A binder at this site had to cover hydrophobic side chains set among acidic ones, and burying a carboxylate is costly unless it receives a polar partner. The target was a DUF6894 family protein from Qipengyuania, possibly a single domain of it, and the binder was a nanobody. Every structure and binding outcome described here came from computation rather than experiment.

The target sequence was: MDTSMPRYFFDLHDNFTETDDLGTELLDDPAARIAAVQFAGEVLKNEPEILEVGTLQIDARDTEGNILFTVDIRLKDRR

The starting nanobody was: QVQLVESGGGLAKPGGSLRLSCVATGTLFAVLSRGWYRQAPGKDRELVAEIRSSGRTNYADSVKGRFTISRDDAKNAVYLQMSDLKSEDTAVYYCNIAKLRPDGGSVLLYEYWGQGTRVTVSS

Here is the predicted structure of the unmutated complex.
């Protein structure tokens, strides 16, 4: 029985690809989804202007490199 | 995991120019800001210039109009062009990177510092 928590990696995509080489341990996939959203929130809180020229995209990866889900955020100008 | 190497410091005369360079090695992601700080003997370290991930720049009042920060993402580099140098600019200049990282259900701020490069301005 494996007692260690799964490790997740959160990659940012913007003007250049940034990969998470260290990762972090989280309880399970639902916890990883929440962590990804919180990560996106902190990025936007600190740099709200990042959405003016593009989107904020975060890919969550497992230890085998599989992309499990993506958080994708955009500002859409409707005027 | 990020290592910063500064270069370009040295001796300058008043009115002269220097260009500081800082090259980052290691993996960069979620970088919020890249910047230059300086510390003169017996004084606290102070912000000189920063460039945010959005491209917005901030400068200390004492250097506005004389110093320009820039970055080259292909080289993982940040630069400080210093012009019209004054004796008051004498200090050790440090490169700084601040970034966010998810850590166990929290999002933490991490800062990395170079070892510094000395700038001396004297007549």
């Amino acid at each position: 029985m494996d007692t260690s928590m799964p490790r997740y990696f959160f990659d940012l995509h913007d003007n250049f690809t940034e990969t998470d080489d260290l990762g972090t341990e989280l309880l399970d996939d639902p916890a990883a989804r929440i962590a990804a959203v919180q990560f996106a929130g902190e990025v936007l809180k600190n740099e709200p202007e990042i959405l003016e020229v593009g989107t904020l995209q975060i890919d969550a990866r497992d230890t085998e490199g599989n992309i499990l889900f993506t958080v994708d955020i955009r500002l859409k100008d409707r005027r | 995991q990020v290592q910063l190497v500064e270069s370009g410091g040295g001796l300058a005369k008043p009115g002269g120019s220097l260009r500081l360079s800082c090259v980052a090695t290691g993996t960069l992601f979620a970088v919020l800001s890249r910047g230059w700080y300086r510390q003169a003997p017996g004084k606290d370290r102070e912000l000189v210039a920063e460039i945010r991930s959005s491209g917005r720049t901030n400068y200390a009042d004492s250097v506005k109009g004389r110093f320009t920060i820039s970055r080259d993402d292909a080289k993982n580099a940040v630069y400080l062009q210093m012009s019209d140098l004054k004796s008051e600019d004498t200090a050790v200049y440090y490169c700084n990177i601040a970034k966010l990282r998810p850590d166990g259900g929290s999002v933490l701020l991490y800062e990395y510092w170079g070892q510094g490069t000395r700038v001396t301005v004297s007549s």

Residues are numbered sequentially along each chain, without an antibody scheme. In the starting model, the nanobody's CDR1 lay against the target loop from Glu18 to Asp20 and reached the helical residues Phe39 and Asn46. In CDR2, Arg52 and Arg56 formed salt bridges with target Glu47 and Glu49, respectively. CDR3 spanned the target helix from Gln38 to Val43, the strand residue Phe10 and the loop from Leu22 to Thr24. Each step made one substitution in the working design, the best one up to that point, and was judged against it.

The first step changed Gly104 to Val in CDR3, where the glycine backbone hydrogen-bonded to target Thr24. Computed binding went down, and the variant could not be placed reliably on the target. Glycine allows backbone angles that other residues disfavor, and the loop may have needed that freedom.

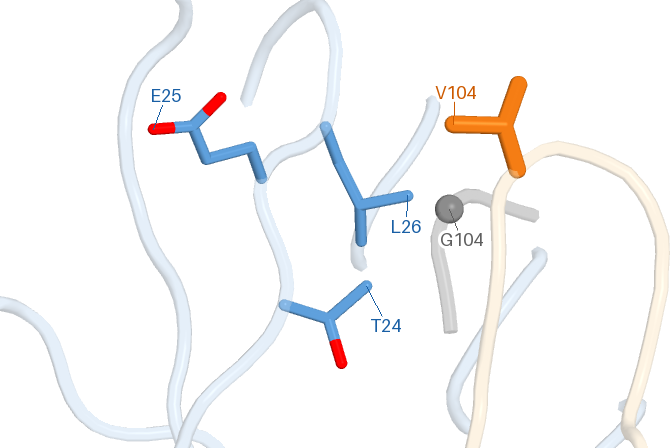
Gly104 to Val is shown with the old residue in gray, the new one in orange and target Thr24, Glu25 and Leu26 in blue. In every panel, a dashed line is a polar contact in that particular model; a bond that most other predictions lack is treated as absent in the text.

Arg101 to Asn shortened a CDR3 side chain that rested on target Leu22 and hydrogen-bonded to the backbone of Gly23. This was predicted to be very harmful. No dependable binding geometry emerged, but asparagine was probably too short to make both contacts.

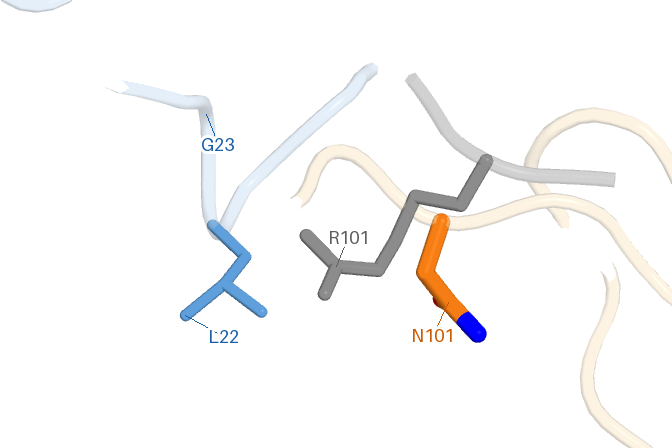
Arg101 to Asn is laid onto the earlier design's pose, beside target Leu22 and Gly23.

Next came Leu100 to Trp, at a CDR3 position packed against Glu42 and Val43 of the target helix. Computed binding fell steeply, and the arrangement of the complex became uncertain. The rigid indole may have been too large for the space that leucine filled.

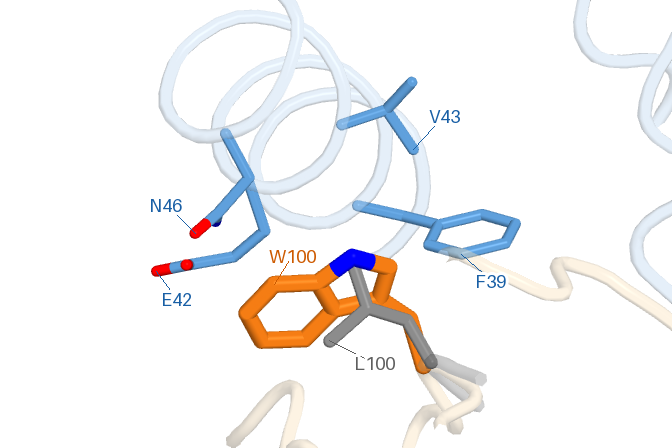
Leu100 to Trp is shown with target Phe39, Glu42, Val43 and Asn46.

In CDR1, Leu28 to Phe replaced a residue that only grazed target Glu18. The substitution was predicted to be harmless but brought no gain, so leucine stayed. Phe28 made a backbone hydrogen bond to Glu18, while its ring apparently found nothing useful to cover.

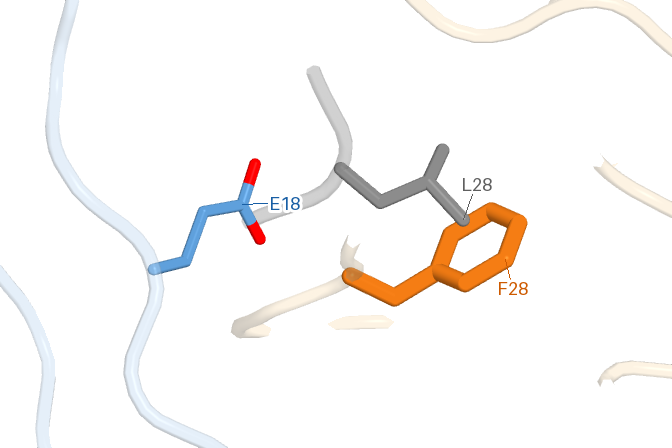
Leu28 to Phe is shown beside target Glu18.

Asp103 to Gly removed a CDR3 side chain at a position in marginal contact with target Thr24. Computed binding went down, with no trustworthy placement of the nanobody. Since there was little direct contact to lose, added flexibility in the loop was a plausible cause.

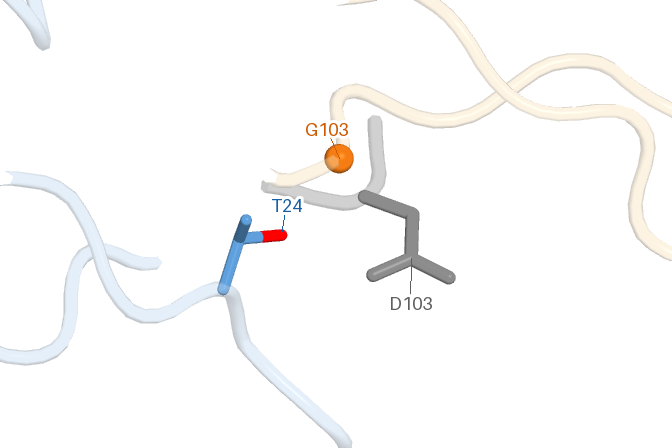
Asp103 to Gly is shown near target Thr24.

The next step, Arg52 to Lys, altered the CDR2 residue that lay against target Glu47 and formed a salt bridge with it. The exchange was predicted to be harmful and left the binding mode unresolved. Lysine preserved the charge, which suggested that the reach or hydrogen-bonding geometry of the guanidinium group mattered too.

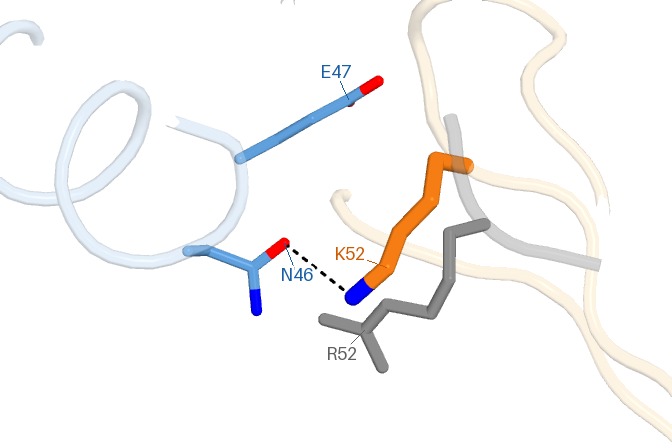
Arg52 to Lys is shown with target Asn46 and Glu47.

Leu32 to Met changed a CDR1 residue that sat against target Asn46. Computed binding went up, and this became the working design. Met32 kept Asn46 and also reached Val43 on the same helix, although binder Ser53 lost its packing against target Glu47. The flexible, unbranched side chain probably followed the helical surface better than leucine had.

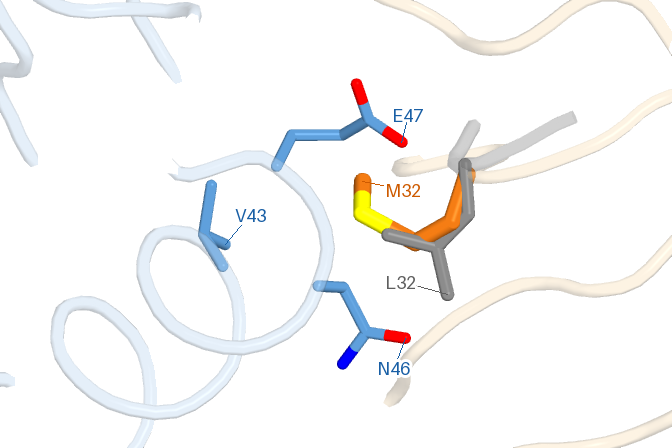
Leu32 to Met is shown with target Val43, Asn46 and Glu47.

Ser53 to Arg followed in CDR2, where the serine now only brushed target Asn15 and Glu47. Computed binding rose sharply, and the substitution was carried forward. Arg53 lay against target Leu12 and Phe16 and formed salt bridges with Asp14 and Glu18. The contact between framework Asp73 and target Phe16, seen at the start, was also back. Arginine seemed well matched to this mixed patch, offering an aliphatic stem to the hydrophobic residues and a charged tip to the carboxylates.

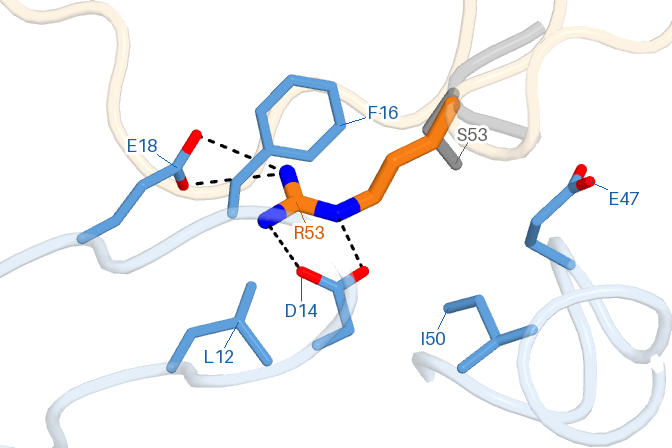
Ser53 to Arg is shown among target Leu12, Asp14, Phe16, Glu18, Glu47 and Ile50.

Back in CDR3, Pro102 to Thr replaced a ring nestled against target Phe10 and Phe39. It was predicted to be strongly harmful. Thr102 touched target Thr24 instead of the aromatic pair. Binder Leu100 picked up Phe39, but Arg101 came away from target Leu22, and Ser54 lost its backbone hydrogen bond to target Glu47 and its packing against Glu49. Proline had likely supplied both a nonpolar surface and a constraint on the loop's shape.

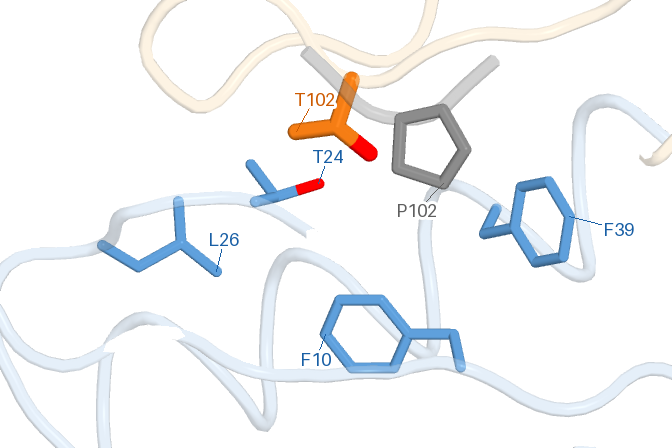
Pro102 to Thr is shown with target Phe10, Thr24, Leu26 and Phe39.

Gly105 to Arg put a long side chain at a CDR3 position that skimmed target Leu26 and Gln38. Computed binding held about level, and glycine was retained. Arginine made the same faint contacts, so it probably faced mostly solvent. Binder Ser54 lost its backbone hydrogen bond to target Glu47 at no evident cost.

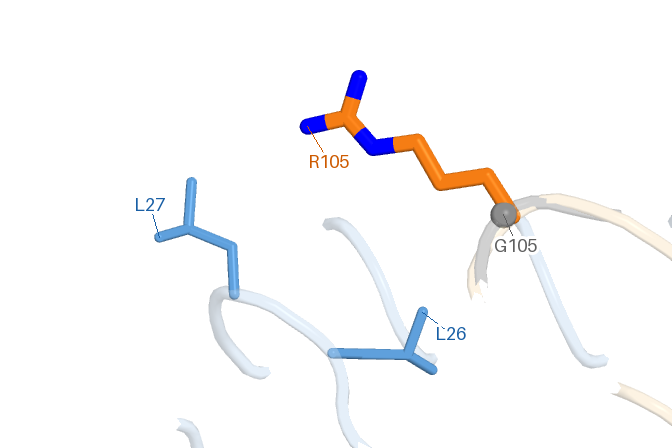
Gly105 to Arg is shown near target Leu26 and Leu27.

Arg53 to Asn revisited the CDR2 residue that engaged target Leu12, Phe16, Asp14 and Glu18. A large drop in computed binding followed. Asn53 gave up all those contacts and made only a backbone hydrogen bond to target Glu47. Also gone were the salt bridge from binder Arg52 to Glu47 and the packing of binder Ser54 and Asp73 against target Glu49 and Phe16. A new salt bridge from binder Arg101 to target Asp20 did not compensate. A short, neutral amide presumably could neither span the patch nor balance its charge.

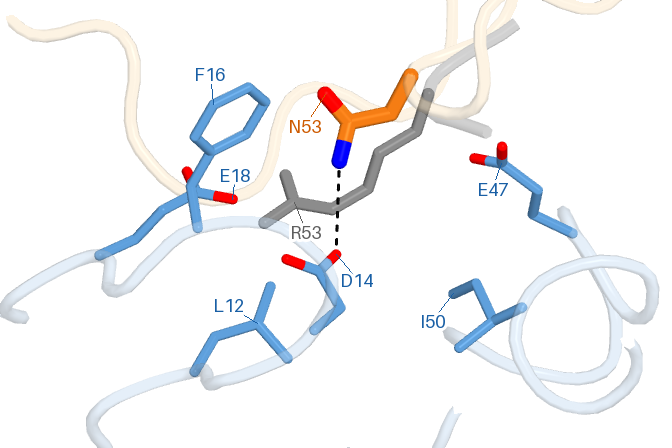
Arg53 to Asn is shown among target Leu12, Asp14, Phe16, Glu18, Glu47 and Ile50.

With Gly104 to Arg, the CDR3 position whose backbone bonded to target Thr24 was varied again. This was predicted to be harmful. The hydrogen bond survived and Arg104 added packing against target Met5, so the contacts did not explain the loss. Taken with the valine result, it suggested that the loop preferred glycine's backbone geometry.

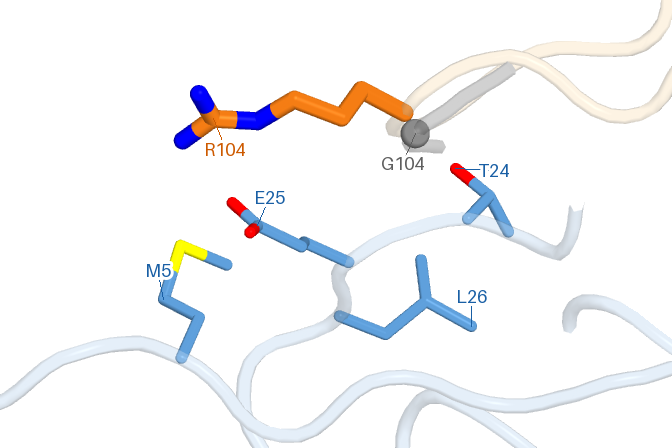
Gly104 to Arg is shown with target Met5, Thr24, Glu25 and Leu26.

Phe29 to Tyr added a hydroxyl to the CDR1 ring that contacted target Leu12, Glu18, Thr19, Asp20 and Phe39. Computed binding went down markedly. Tyr29 hydrogen-bonded to the backbone of target Phe10 and kept most of the packing, but lost Leu12. In CDR3, Leu100 gained target Phe39 while Gly104 lost its bond to target Thr24. Accommodating the hydroxyl may have shifted the ring and cost more in desolvation than the new bond returned.

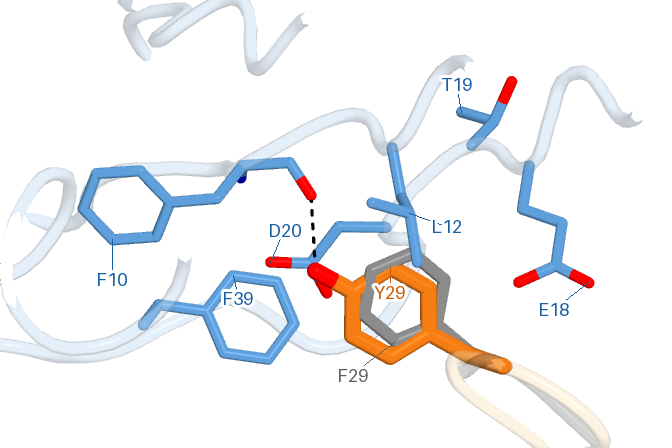
Phe29 to Tyr is shown among target Phe10, Leu12, Glu18, Thr19, Asp20 and Phe39.

In CDR2, Ser54 to Gly trimmed a residue that hydrogen-bonded to target Glu47 through both backbone and side chain and lay against Glu47 and Glu49. The change was predicted to be harmless, though it was not adopted. Gly54 kept only a faint touch on Glu47, and binder Met32 and Asp73 lost their respective contacts with target Val43 and Phe16. The contacts alone would have suggested a penalty, but the serine's hydrogen bonds may have been worth little more than bonds to water.

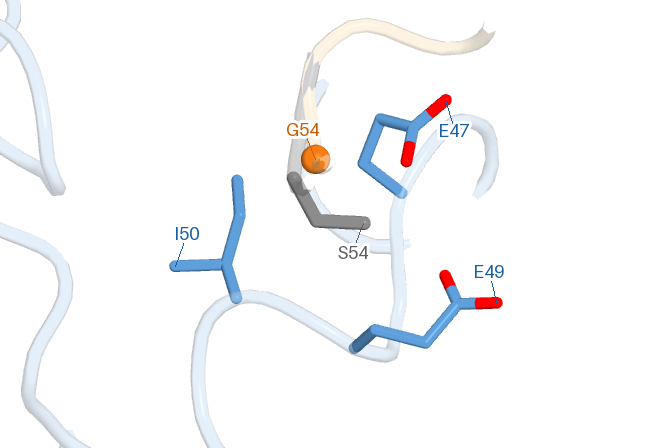
Ser54 to Gly is shown with target Glu47, Glu49 and Ile50.

Tyr110 to Leu involved a CDR3 residue with no persistent target contact. It was predicted to be helpful and joined Met32 and Arg53 in the working design. Leu110 had no lasting contact either, but binder Leu100 now packed against target Phe39. An indirect effect on how CDR3 settled was plausible, although the contacts did not establish it.

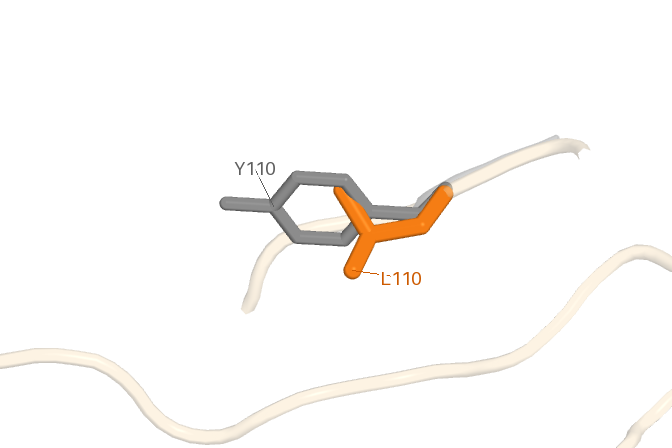
Tyr110 to Leu is shown with no target residue close enough to be drawn.

Asp103 to Ser returned to the CDR3 residue at the edge of target Thr24. Computed binding was essentially unchanged, and aspartate stayed. Serine made the same glancing contact. The charge therefore seemed dispensable, which fitted the idea that glycine had hurt here by loosening the backbone.

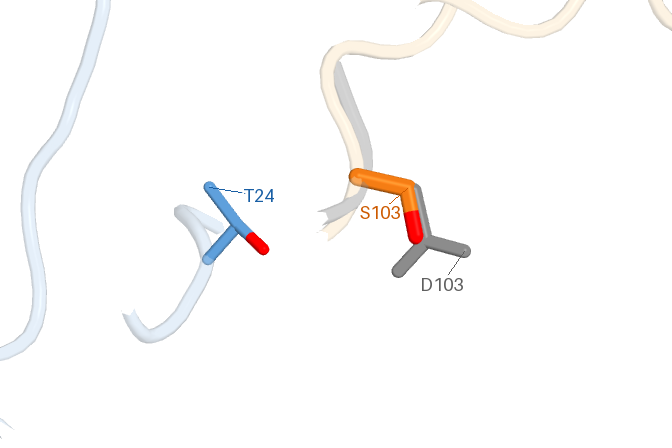
Asp103 to Ser is shown near target Thr24.

Gly105 to Asn placed an amide where CDR3 passed lightly over target Leu26 and Gln38. This was predicted to be harmless, and the working design stood. The contacts remained slight, as they had with arginine, consistent with an exposed and tolerant position.

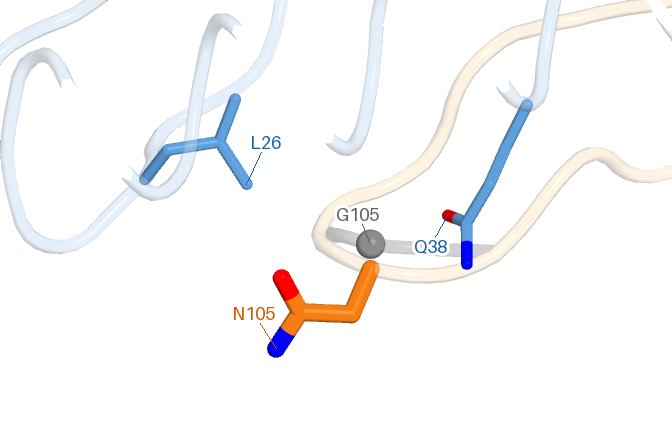
Gly105 to Asn is shown with target Leu26 and Gln38.

Phe29 to Pro exchanged the CDR1 aromatic ring lying between target Leu12, Phe39 and the loop from Glu18 to Asp20. Computed binding went far down. Pro29 scarcely reached Glu18, and binder Leu100 lost target Phe39. Proline probably left the space unfilled and may have distorted CDR1. Together with tyrosine, it pointed to a need for a large, wholly nonpolar side chain.

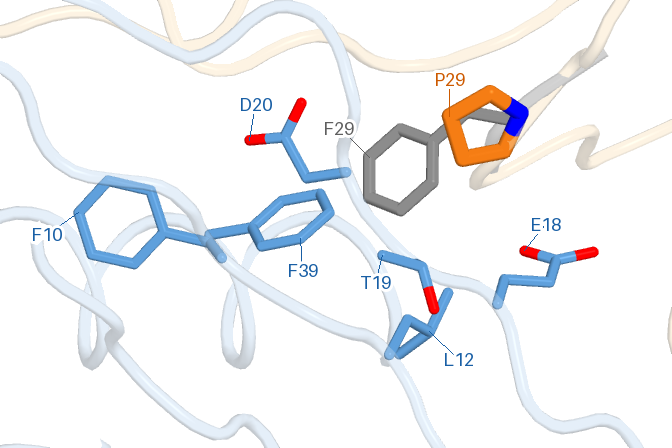
Phe29 to Pro is shown among target Phe10, Leu12, Glu18, Thr19, Asp20 and Phe39.

The best design overall carried Leu32 to Met, Ser53 to Arg and Tyr110 to Leu. Its computed binding was far better than that of the starting nanobody, and its interface was predicted with confidence.

Its sequence was: QVQLVESGGGLAKPGGSLRLSCVATGTLFAVMSRGWYRQAPGKDRELVAEIRRSGRTNYADSVKGRFTISRDDAKNAVYLQMSDLKSEDTAVYYCNIAKLRPDGGSVLLLEYWGQGTRVTVSS

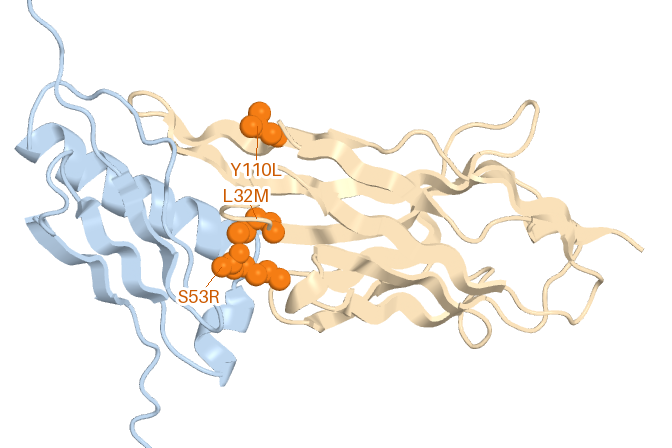
The whole final complex is shown with the target in pale blue, the binder in pale orange and the side chains that differ from the start as orange spheres.

The predictions favored a nonpolar core on the binder, with Phe29, Leu100 and Pro102 gathered around target Phe39 and extending to Phe10, Leu12 and Val43, and a flexible Met32 along the helix. Around that core they favored arginines: Arg53 across the mixed patch from target Leu12 to Glu18, Arg52 at target Glu47 and Arg101 against target Leu22. Binder Ala30, Arg56, Asp73 and Val107 also made contacts but were never varied. CDR3 did best with glycine at 104, aspartate or serine rather than glycine at 103, and leucine rather than tyrosine at 110, while binder positions 28, 54 and 105 tolerated what was tried.

On these predictions, the changes to avoid in the binder were adding a hydroxyl or removing the aromatic ring at 29, enlarging 100 to tryptophan, giving up the proline at 102, and replacing the tested interface arginines with shorter side chains, even lysine at 52.